# Refining a minibinder against a TIGR00725 family protein

Target, a TIGR00725 family protein or one domain of it: MGLKNKRRIAIFGAGICDDEIYQLAYEVGRLLAPKAIVYTGGLGGVMEAASKGALEAGGLTVGILPGNRAQDANPYVLVPIITSMGEARNMILVKTAEVAIAISGSYGTLSEIALALKAWKPVIGLKTWPNIEGVTYVDTPEEAVAQAFEALKVTKEQI

Starting binder, 86 residues: DLMTAEDLVELLKELGFTDEKVLKVAKKHYKKMIEVVDNGEDIDEEIKAELDEDLEEIVSDNPQKGAVLYLIVVQNAYDYKREKNQ

Modelled complex:
């Protein structure tokens, strides 16, 4: 109902992850759902977990897919965006997001972090690539969500 | 024209990647990915994760190089898929 008031928050992370990382991503998605539309690359692992957490909490979930088929999306993506752009679609994800939360991940996630920082988007890091200048590091899903919304307040004031 | 695994190796050499371990890993994974596409399937998340693991073993001290190699291999595999479906 209040979709115009929802913020656009991206989740970065790998398409395969262990159960501990899955639960962290699920909880981030769940906590974001009341106030944010959750955007991901639409595939498995962290992307799936965050989508699941958000959807089960009644949130809207968008997946920016690399391929040409909507059915490639994990089951918790309500709105699949089909691009056929491969990894290049990550710039769509980055430009759409107001804030990104990177959760664990490997080289694909590192490239998303770099794109987001280049695009002047706040990046919150949870169990991900350490010591990247410009990333705000947190230890819990609750902190990740709190810092994401704090970043939105600071950006607004700096206009 | 569809890019072969040999074409990918030549591209990497032109970009300055001459380490044989790097070239072998890139060739191996690109070959797997285009084979999946040739069989009418999508590029597997498991194959991408295997690439991450092999890259981490050989370029762990240079994450930027790992990310560049990952993007070159995976993006060219998606480009192969797109061209095959035309």
């Amino acid at each position: 109902m209040g979709l115009k008031n929802k913020r656009r928050i991206a989740i970065f992370g790998a398409g395969i992850c262990d159960d501990e990382i899955y639960q962290l991503a699920y909880e981030v998605g769940r906590l974001l759902a009341p106030k944010a539309i959750v955007y991901t690359g639409g595939l498995g692992g962290v992307m799936e977990a965050a989508s699941k957490g958000a959807l089960e909490a009644g949130g809207l979930t968008v997946g920016i897919l690399p391929g040409n088929r909507a059915q490639d999306a994990n089951p918790y993506v309500l709105v699949p965006i089909i691009t056929s752009m491969g990894e290049a679609r990550n710039m769509i994800l980055v430009k759409t997001a107001e804030v990104a939360i990177a959760i664990s991940g490997s080289y694909g996630t590192l490239s998303e972090i770099a794109l987001a920082l280049k695009a002047w988007k706040p990046v919150i890091g949870l169990k991900t690539w350490p010591n990247i200048e410009g990333v705000t590091y947190v230890d819990t899903p609750e902190e990740a969500v709190a810092q994401a919304f704090e970043a939105l307040k600071v950006t607004k004031e700096q206009i | 024209d569809l890019m072969t695994a040999e074409d990918l190796v030549e591209l990497l050499k032109e970009l300055g990647f001459t380490d044989e371990k790097v070239l072998k890993v890139a060739k191996k994974h690109y070959k797997k990915m285009i084979e999946v596409v040739d069989n009418g399937e999508d590029i597997d998340e498991e194959i991408k994760a295997e690439l991450d693991e092999d890259l981490e073993e050989i370029v762990s001290d240079n994450p930027q190089k790992g990310a560049v190699l990952y993007l070159i291999v995976v993006q060219n595999a998606y480009d192969y898929k797109r061209e095959k479906n035309q």

The target site combined loop residues, including Gly15, Ile16, Arg69, Ser106 and Trp129, with helical ones such as Asp72, Glu87 and Tyr107. The binder met it mainly through helices 3 and 4. All structures and outcomes here were computed, and none was measured. Each variant was built from the current lead, initially the starting binder, and compared with it. Mutations always refer to the binder.

## 1. Ala49Val and Gln75Ala

This variant's engagement with the target likely faded sharply. Ala49, in helix 3, had grazed the target's Ile16, while Gln75, in helix 4, had hydrogen-bonded to the target backbone at Met85, Glu87 and Ala88. Alanine's side chain cannot make such bonds, a plausible cost, but the variant had no reliable pose to examine. The lead stayed.

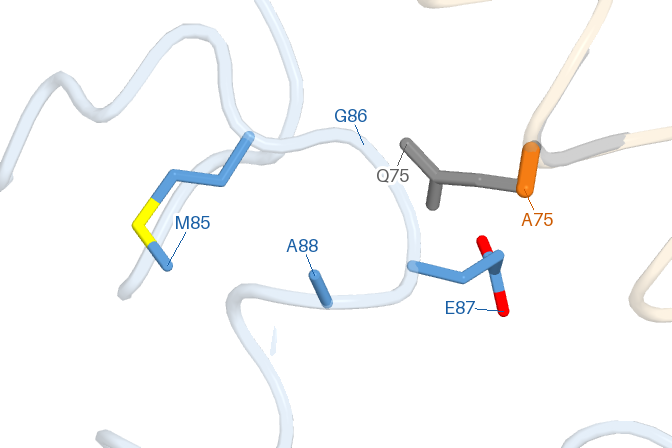
Gln75Ala overlaid on the lead's pose near Met85, Gly86, Glu87 and Ala88, with the old side chain gray, the new one orange and target residues blue. Each close-up shows one of several predicted models, with close polar atoms joined by dashes; the discussion ignores those that don't recur across predictions.

## 2. Glu46Ile and Gln64Leu

Checked in silico, this pair looked like a major downgrade and was dropped. Glu46, in helix 3, had only brushed the target's Ile16, and Gln64, in helix 4, had no lasting contact. Both became hydrophobic, and the model could no longer place the binder confidently. Such sparse contacts did not explain the loss.

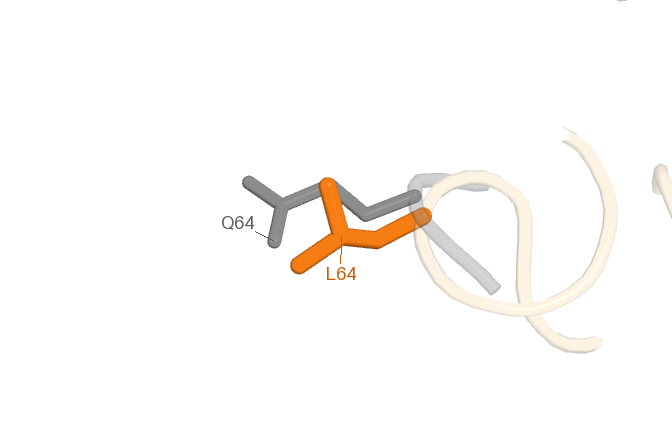
Gln64Leu overlaid on the lead's pose, with no target residue close enough to draw.

## 3. Gly66Gln and Leu71Asn

This variant was predicted to bind far less strongly than the current lead, which remained. In helix 4, Gly66 had skimmed the target's Tyr107, and Leu71 had rested against its Glu87 and Ser111. No dependable pose emerged. Glutamine may have crowded a tight spot, or polar asparagine may have replaced leucine's packing poorly.

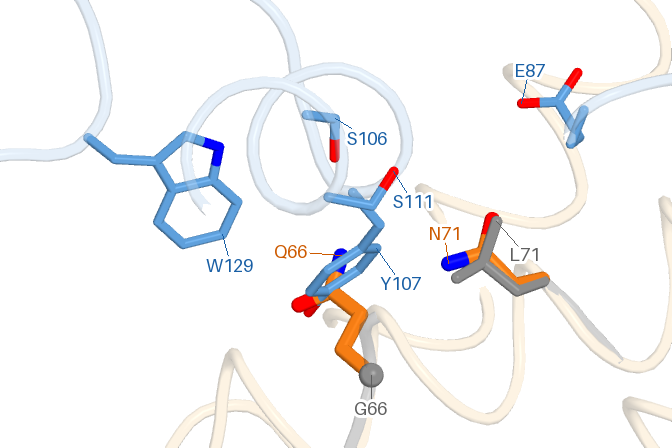
Leu71Asn and Gly66Gln overlaid on the lead's pose near target Glu87, Tyr107 and Ser111.

## 4. Asp52Ser and Arg82Leu

With these mutations, the binder was expected to hold the target much more loosely. Asp52, in helix 3, had packed against and hydrogen-bonded to the target's Ser106. Arg82, in helix 4, had bonded to the backbone of its Ser84. Serine has less reach and leucine no side-chain donor, so both links may have gone, though the pose was too uncertain to tell. Neither mutation was kept.

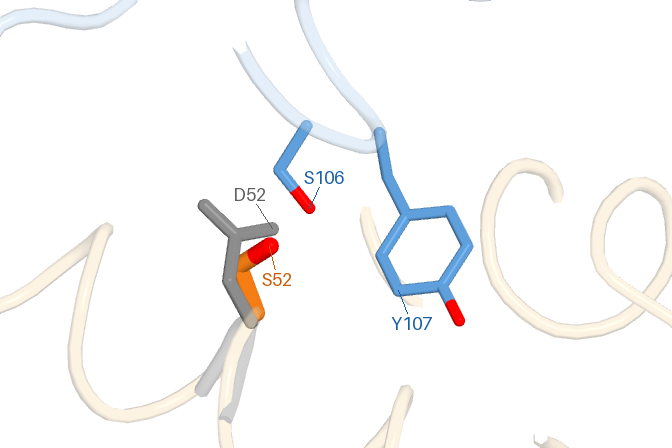
Asp52Ser overlaid on the lead's pose near target Ser106 and Tyr107.

## 5. Asp42Glu and Lys81Glu

In the modelled complex, this variant bound less favorably than the current lead and was discarded. At loop position 42, glutamate preserved aspartate's salt bridge with the target's Arg69, along with its awkward closeness to the like-charged Asp72. Lys81, in helix 4, had brushed the target's Gly67, Asn68 and Asp72, whereas Glu81 brushed only Gly67. Extra negative charge near Asp72 may have been unwelcome.

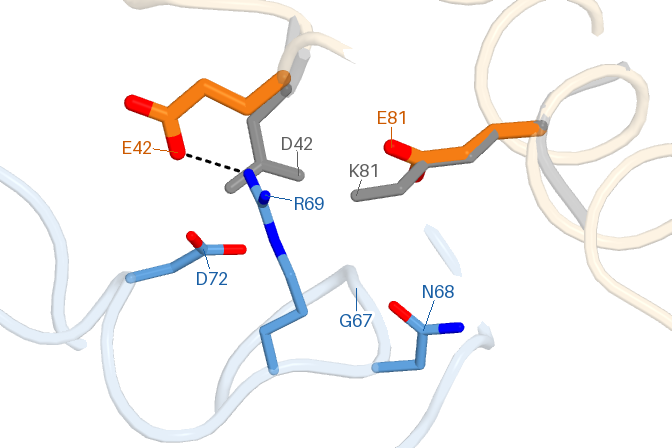
Asp42Glu and Lys81Glu near target Gly67, Asn68, Arg69 and Asp72.

## 6. Asp42Tyr and Ala49Ile

Here, predicted engagement with the target fell steeply, leaving the lead unchanged. Tyrosine removed the charge that had paired with the target's Arg69, and isoleucine added branched bulk beside its Ile16. Either larger side chain might have fitted badly, but no trustworthy pose was available to check.

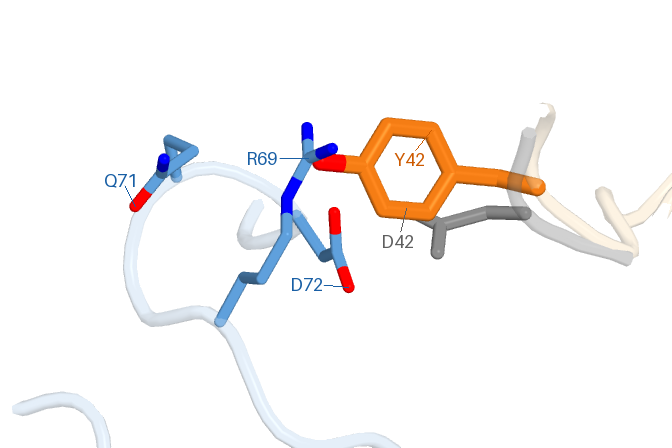
Asp42Tyr overlaid on the lead's pose near target Arg69, Gln71 and Asp72.

## 7. Ala49Trp and Gln75Ser

The calculation marked this pair as a large downgrade, and it was set aside. Trp49 lay against the target's Ala14, Ile16 and Ser106, covering more than alanine had. Ser75, however, lost glutamine's backbone hydrogen bonds and only grazed the target's Glu87. Serine was probably too short to reach, although tryptophan's bulk could also have hurt.

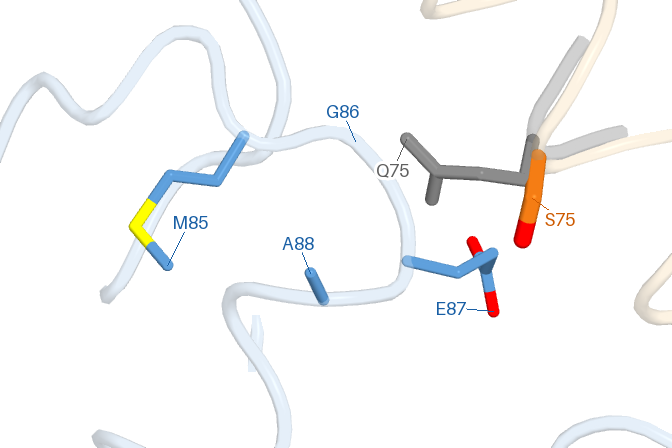
Gln75Ser near target Met85, Gly86, Glu87 and Ala88.

## 8. Asp42Ser and Glu45Asp

This variant was computed to bind more strongly and became the current lead. Ser42 gave up the salt bridge with the target's Arg69 but hydrogen-bonded to Asp72, which aspartate's charge had opposed. In helix 3, the shorter Asp45 kept contact with the target's Gly15 and Ile16, left Leu43, and bonded to the Gly44 backbone.

Elsewhere, binder Ala49 settled against target Ile16, and binder Lys81 bonded to target Asn68. Reduced repulsion and a closer fit may both have contributed.

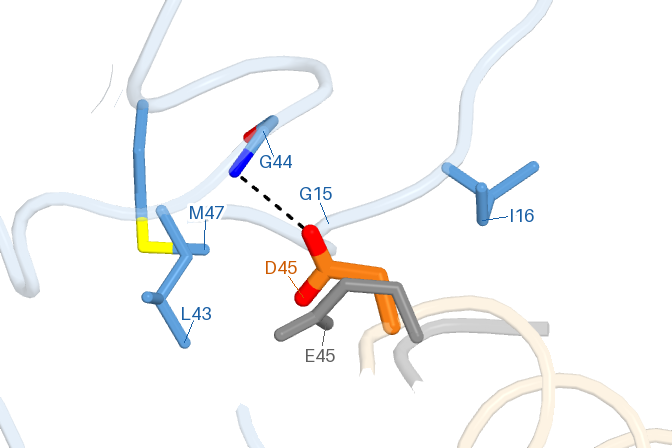
Glu45Asp near target Gly15, Ile16, Leu43 and Gly44.

## 9. Asn62Lys and Asn76Ala

With this pair, the binder was expected to hold the target about as before, so the lead stayed. Neither loop position 62 nor helix 4 position 76 made lasting target contact, before or after. Binder Gln75 gained packing against target Gly86, without evident benefit.

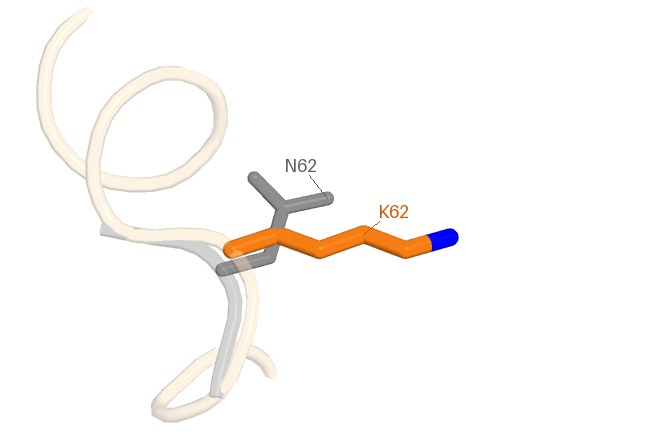
Asn62Lys, with no target residue close enough to draw.

## 10. Pro63Met and Tyr70Asn

This variant bound far less favorably in the model and was not retained. In helix 4, Pro63 had leaned on the target's Trp129, and Tyr70 on its Tyr107 and Gly108. Rings offer broad, rigid packing surfaces, and both were removed here. That may explain why no convincing pose was found, but their separate roles remained unresolved.

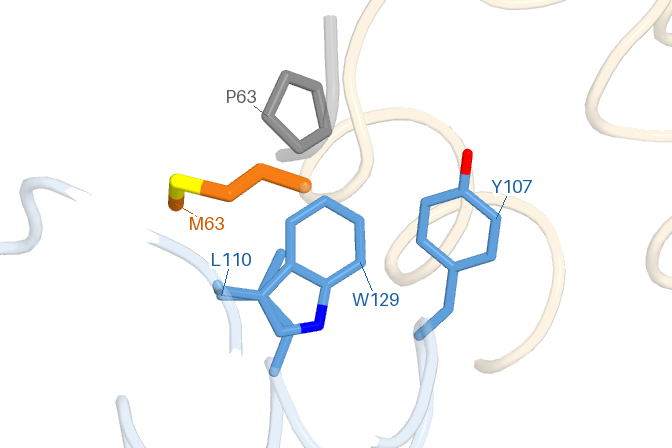
Pro63Met overlaid on the lead's pose near target Tyr107, Leu110 and Trp129.

## 11. Asp1Ser and Gln64Leu

This variant's engagement with the target likely intensified, making it the current lead. The N-terminal residue made no lasting contact in either form, and Leu64 merely brushed the target's Leu110, as Gln64 had in the preceding lead. Binder Lys81 lost its hydrogen bond to target Asn68. These contacts did not explain the gain, but leucine's acceptance here cast suspicion on Glu46Ile in variant 2.

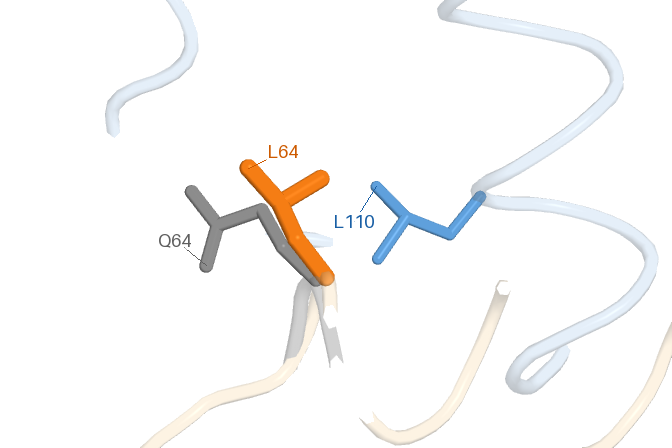
Gln64Leu near target Leu110.

## 12. Thr18Lys and Glu46Ile

Evaluated in silico, this pair looked like a severe downgrade and was dropped. Thr18 lay in a loop without lasting target contact, and Glu46 grazed the target's Ile16. The variant could not be placed reliably. Glu46Ile had now accompanied large predicted losses with different partners, suggesting that isoleucine suited this position poorly, though it was never tested alone.

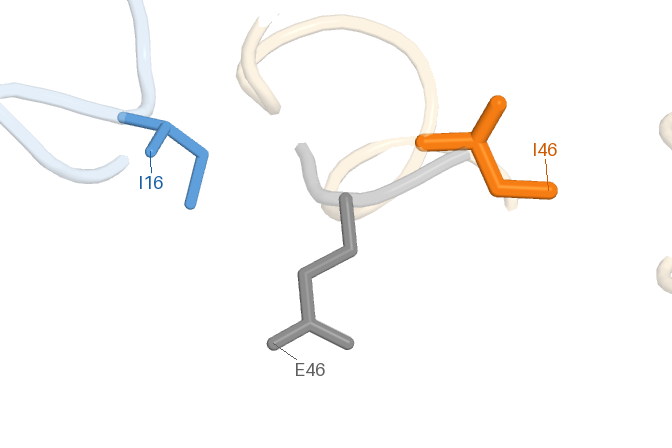
Glu46Ile overlaid on the lead's pose near target Ile16.

## 13. Leu71His and Gln75Phe

Predicted binding for this variant was much weaker than for the current lead, which stayed. Histidine put a polar ring where leucine had met the target's Glu87 and Ser111. Phenylalanine lacked the amide that had bonded to the target backbone at Met85, Glu87 and Ala88. The pose was uncertain, but all three replacements of Gln75 had now accompanied large losses, consistent with an anchoring role.

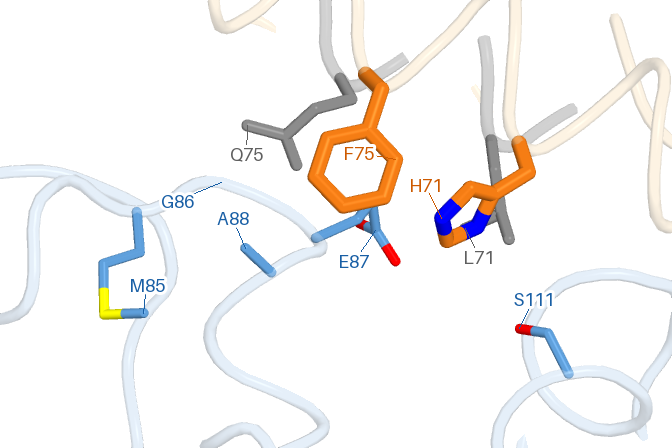
Gln75Phe and Leu71His overlaid on the lead's pose near target Met85, Glu87, Ala88 and Ser111.

## 14. Pro63Tyr and Ala67Ile

Carrying these mutations, the binder was expected to grip far more loosely, and neither was kept. Pro63 had rested on the target's Trp129, and Ala67, a turn along helix 4, on its Leu110. No credible pose resulted. Larger side chains may have pushed the helix off a surface that compact ones had fitted.

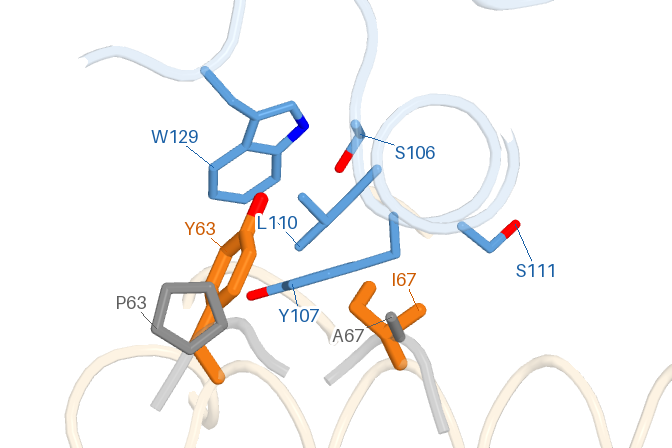
Pro63Tyr and Ala67Ile overlaid on the lead's pose near target Tyr107, Leu110 and Trp129.

## 15. Lys48Ile and Lys81Met

In the computed complex, this variant bound more favorably and became the current lead. Lys48, in helix 3, had formed a salt bridge with the target's Glu87, whereas Ile48 made no lasting contact. Met81 grazed the target's Asn68, as lysine had.

Meanwhile, binder Tyr70 gained a hydrogen bond and packing with Glu87. Removing Lys48 may have freed that glutamate for a better partner, although the paired mutations left the credit uncertain.

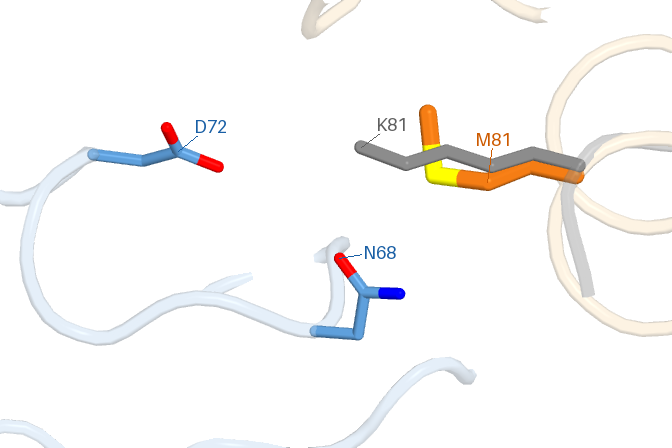
Lys81Met near target Asn68 and Asp72.

## 16. Glu56Ala and Ser60Gly

This variant's engagement with the target likely remained steady, and it was not carried forward. Position 56, in helix 3, skimmed the target's Tyr107 with either side chain, while loop position 60 had no lasting contact. Binder Asp52 picked up packing against Tyr107, to little effect. The trimmed side chains had apparently contributed little.

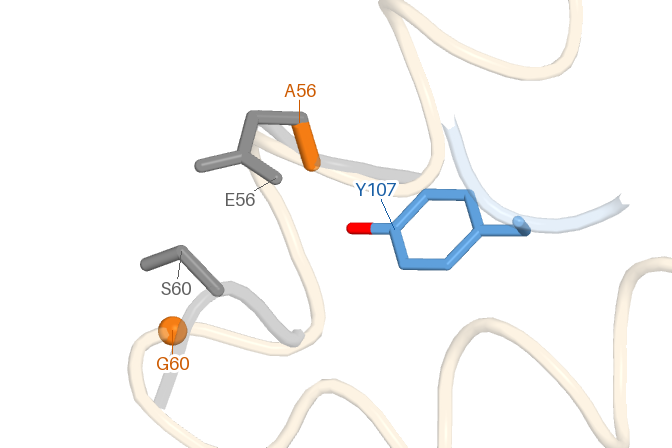
Glu56Ala and Ser60Gly near target Tyr107.

## 17. Glu56Val and Ala67Leu

By computation, this pair looked like a downgrade, so the lead held. Val56 packed against the target's Tyr107, which glutamate had only skimmed. Leu67 pressed on its Tyr107, Leu110 and Ser111, where alanine had by now only brushed Tyr107 and Leu110. However, binder Leu71 lost contact with Ser111, suggesting that the added bulk displaced useful packing.

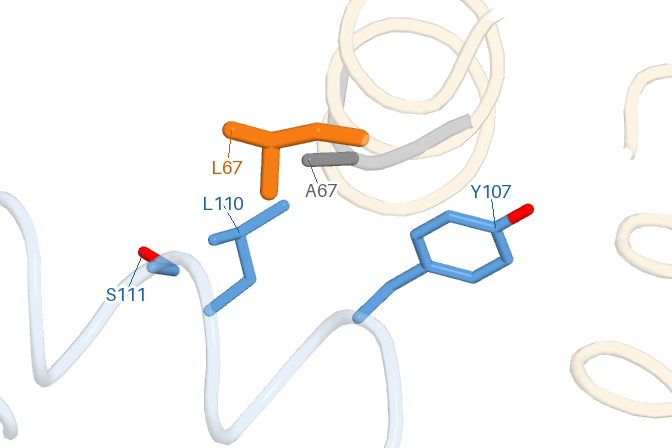
Ala67Leu near target Tyr107, Leu110 and Ser111.

## 18. Gly66Ala and Leu71Phe

This variant was predicted to bind less strongly than the current lead and was discarded. Ala66 packed against the target's Tyr107, which glycine had grazed. Phe71 kept leucine's contact with the target's Glu87 but lost Ser111. As in variant 17, extra contact with Tyr107 came with lost packing between position 71 and Ser111, hinting at little spare room beneath helix 4.

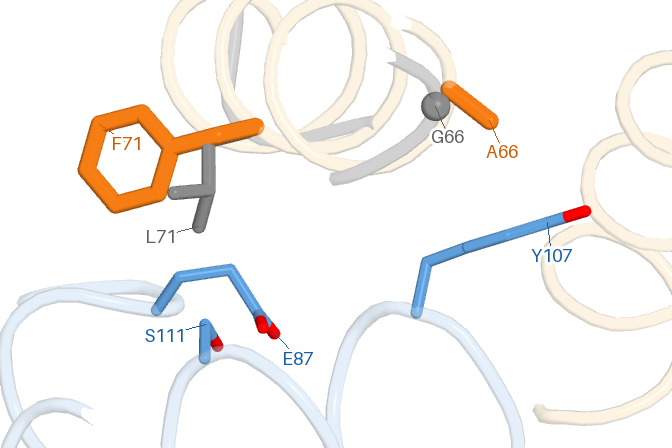
Leu71Phe and Gly66Ala near target Glu87, Tyr107 and Ser111.

## The final design

Variant 15 was the best overall, with far stronger predicted binding than the start and a confidently modelled interface. It carried Asp1Ser, Asp42Ser, Glu45Asp, Lys48Ile, Gln64Leu and Lys81Met.

Final binder: SLMTAEDLVELLKELGFTDEKVLKVAKKHYKKMIEVVDNGESIDDEIIAELDEDLEEIVSDNPLKGAVLYLIVVQNAYDYMREKNQ

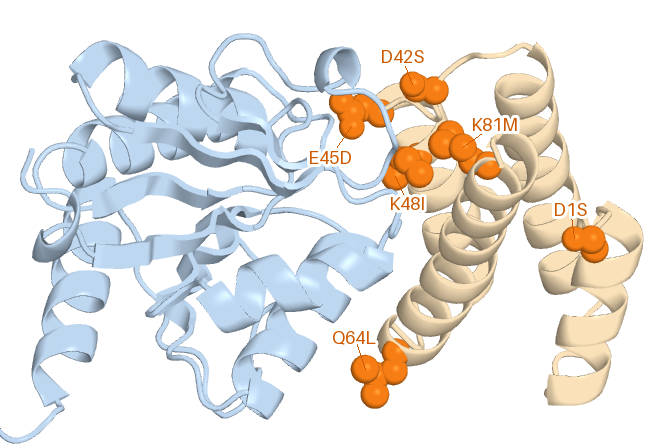
The final complex, with the target pale blue, the binder pale orange and side chains differing from the start as orange spheres.

## What this target wants

Because mutations came in pairs, preferences at single positions remain inferences. The predictions favored keeping helix 4's contacts with the target: compact Pro63 against Trp129, aromatic Tyr70 against Tyr107 and Gly108 with its hydroxyl available to Glu87, and aliphatic Leu71 against Glu87 and Ser111. Val74 and Tyr78 added packing on the target's Glu87 and Pro66, respectively. Gln75 and Arg82 supplied long polar side chains that reached the target backbone between Ser84 and Ala88.

Just before helix 3, the models favored small, neutral Ser42, which ultimately hydrogen-bonded to both Arg69 and Asp72 of the target. Along that helix, short Asp45 bonded to the target's Gly44 backbone, Glu46 and Ala49 met its Ile16, and Asp52 and Leu55 met its Ser106 and Tyr107. Uncharged residues at binder positions 48, 64 and 81 accompanied predicted gains.

The predictions argued against replacing binder Pro63, Leu71 or Gln75, enlarging positions 49, 66 or 67, putting isoleucine at 46, or placing negative charge near the target's Asp72. Overall, they favored a close fit with well-placed hydrogen bonds over added bulk.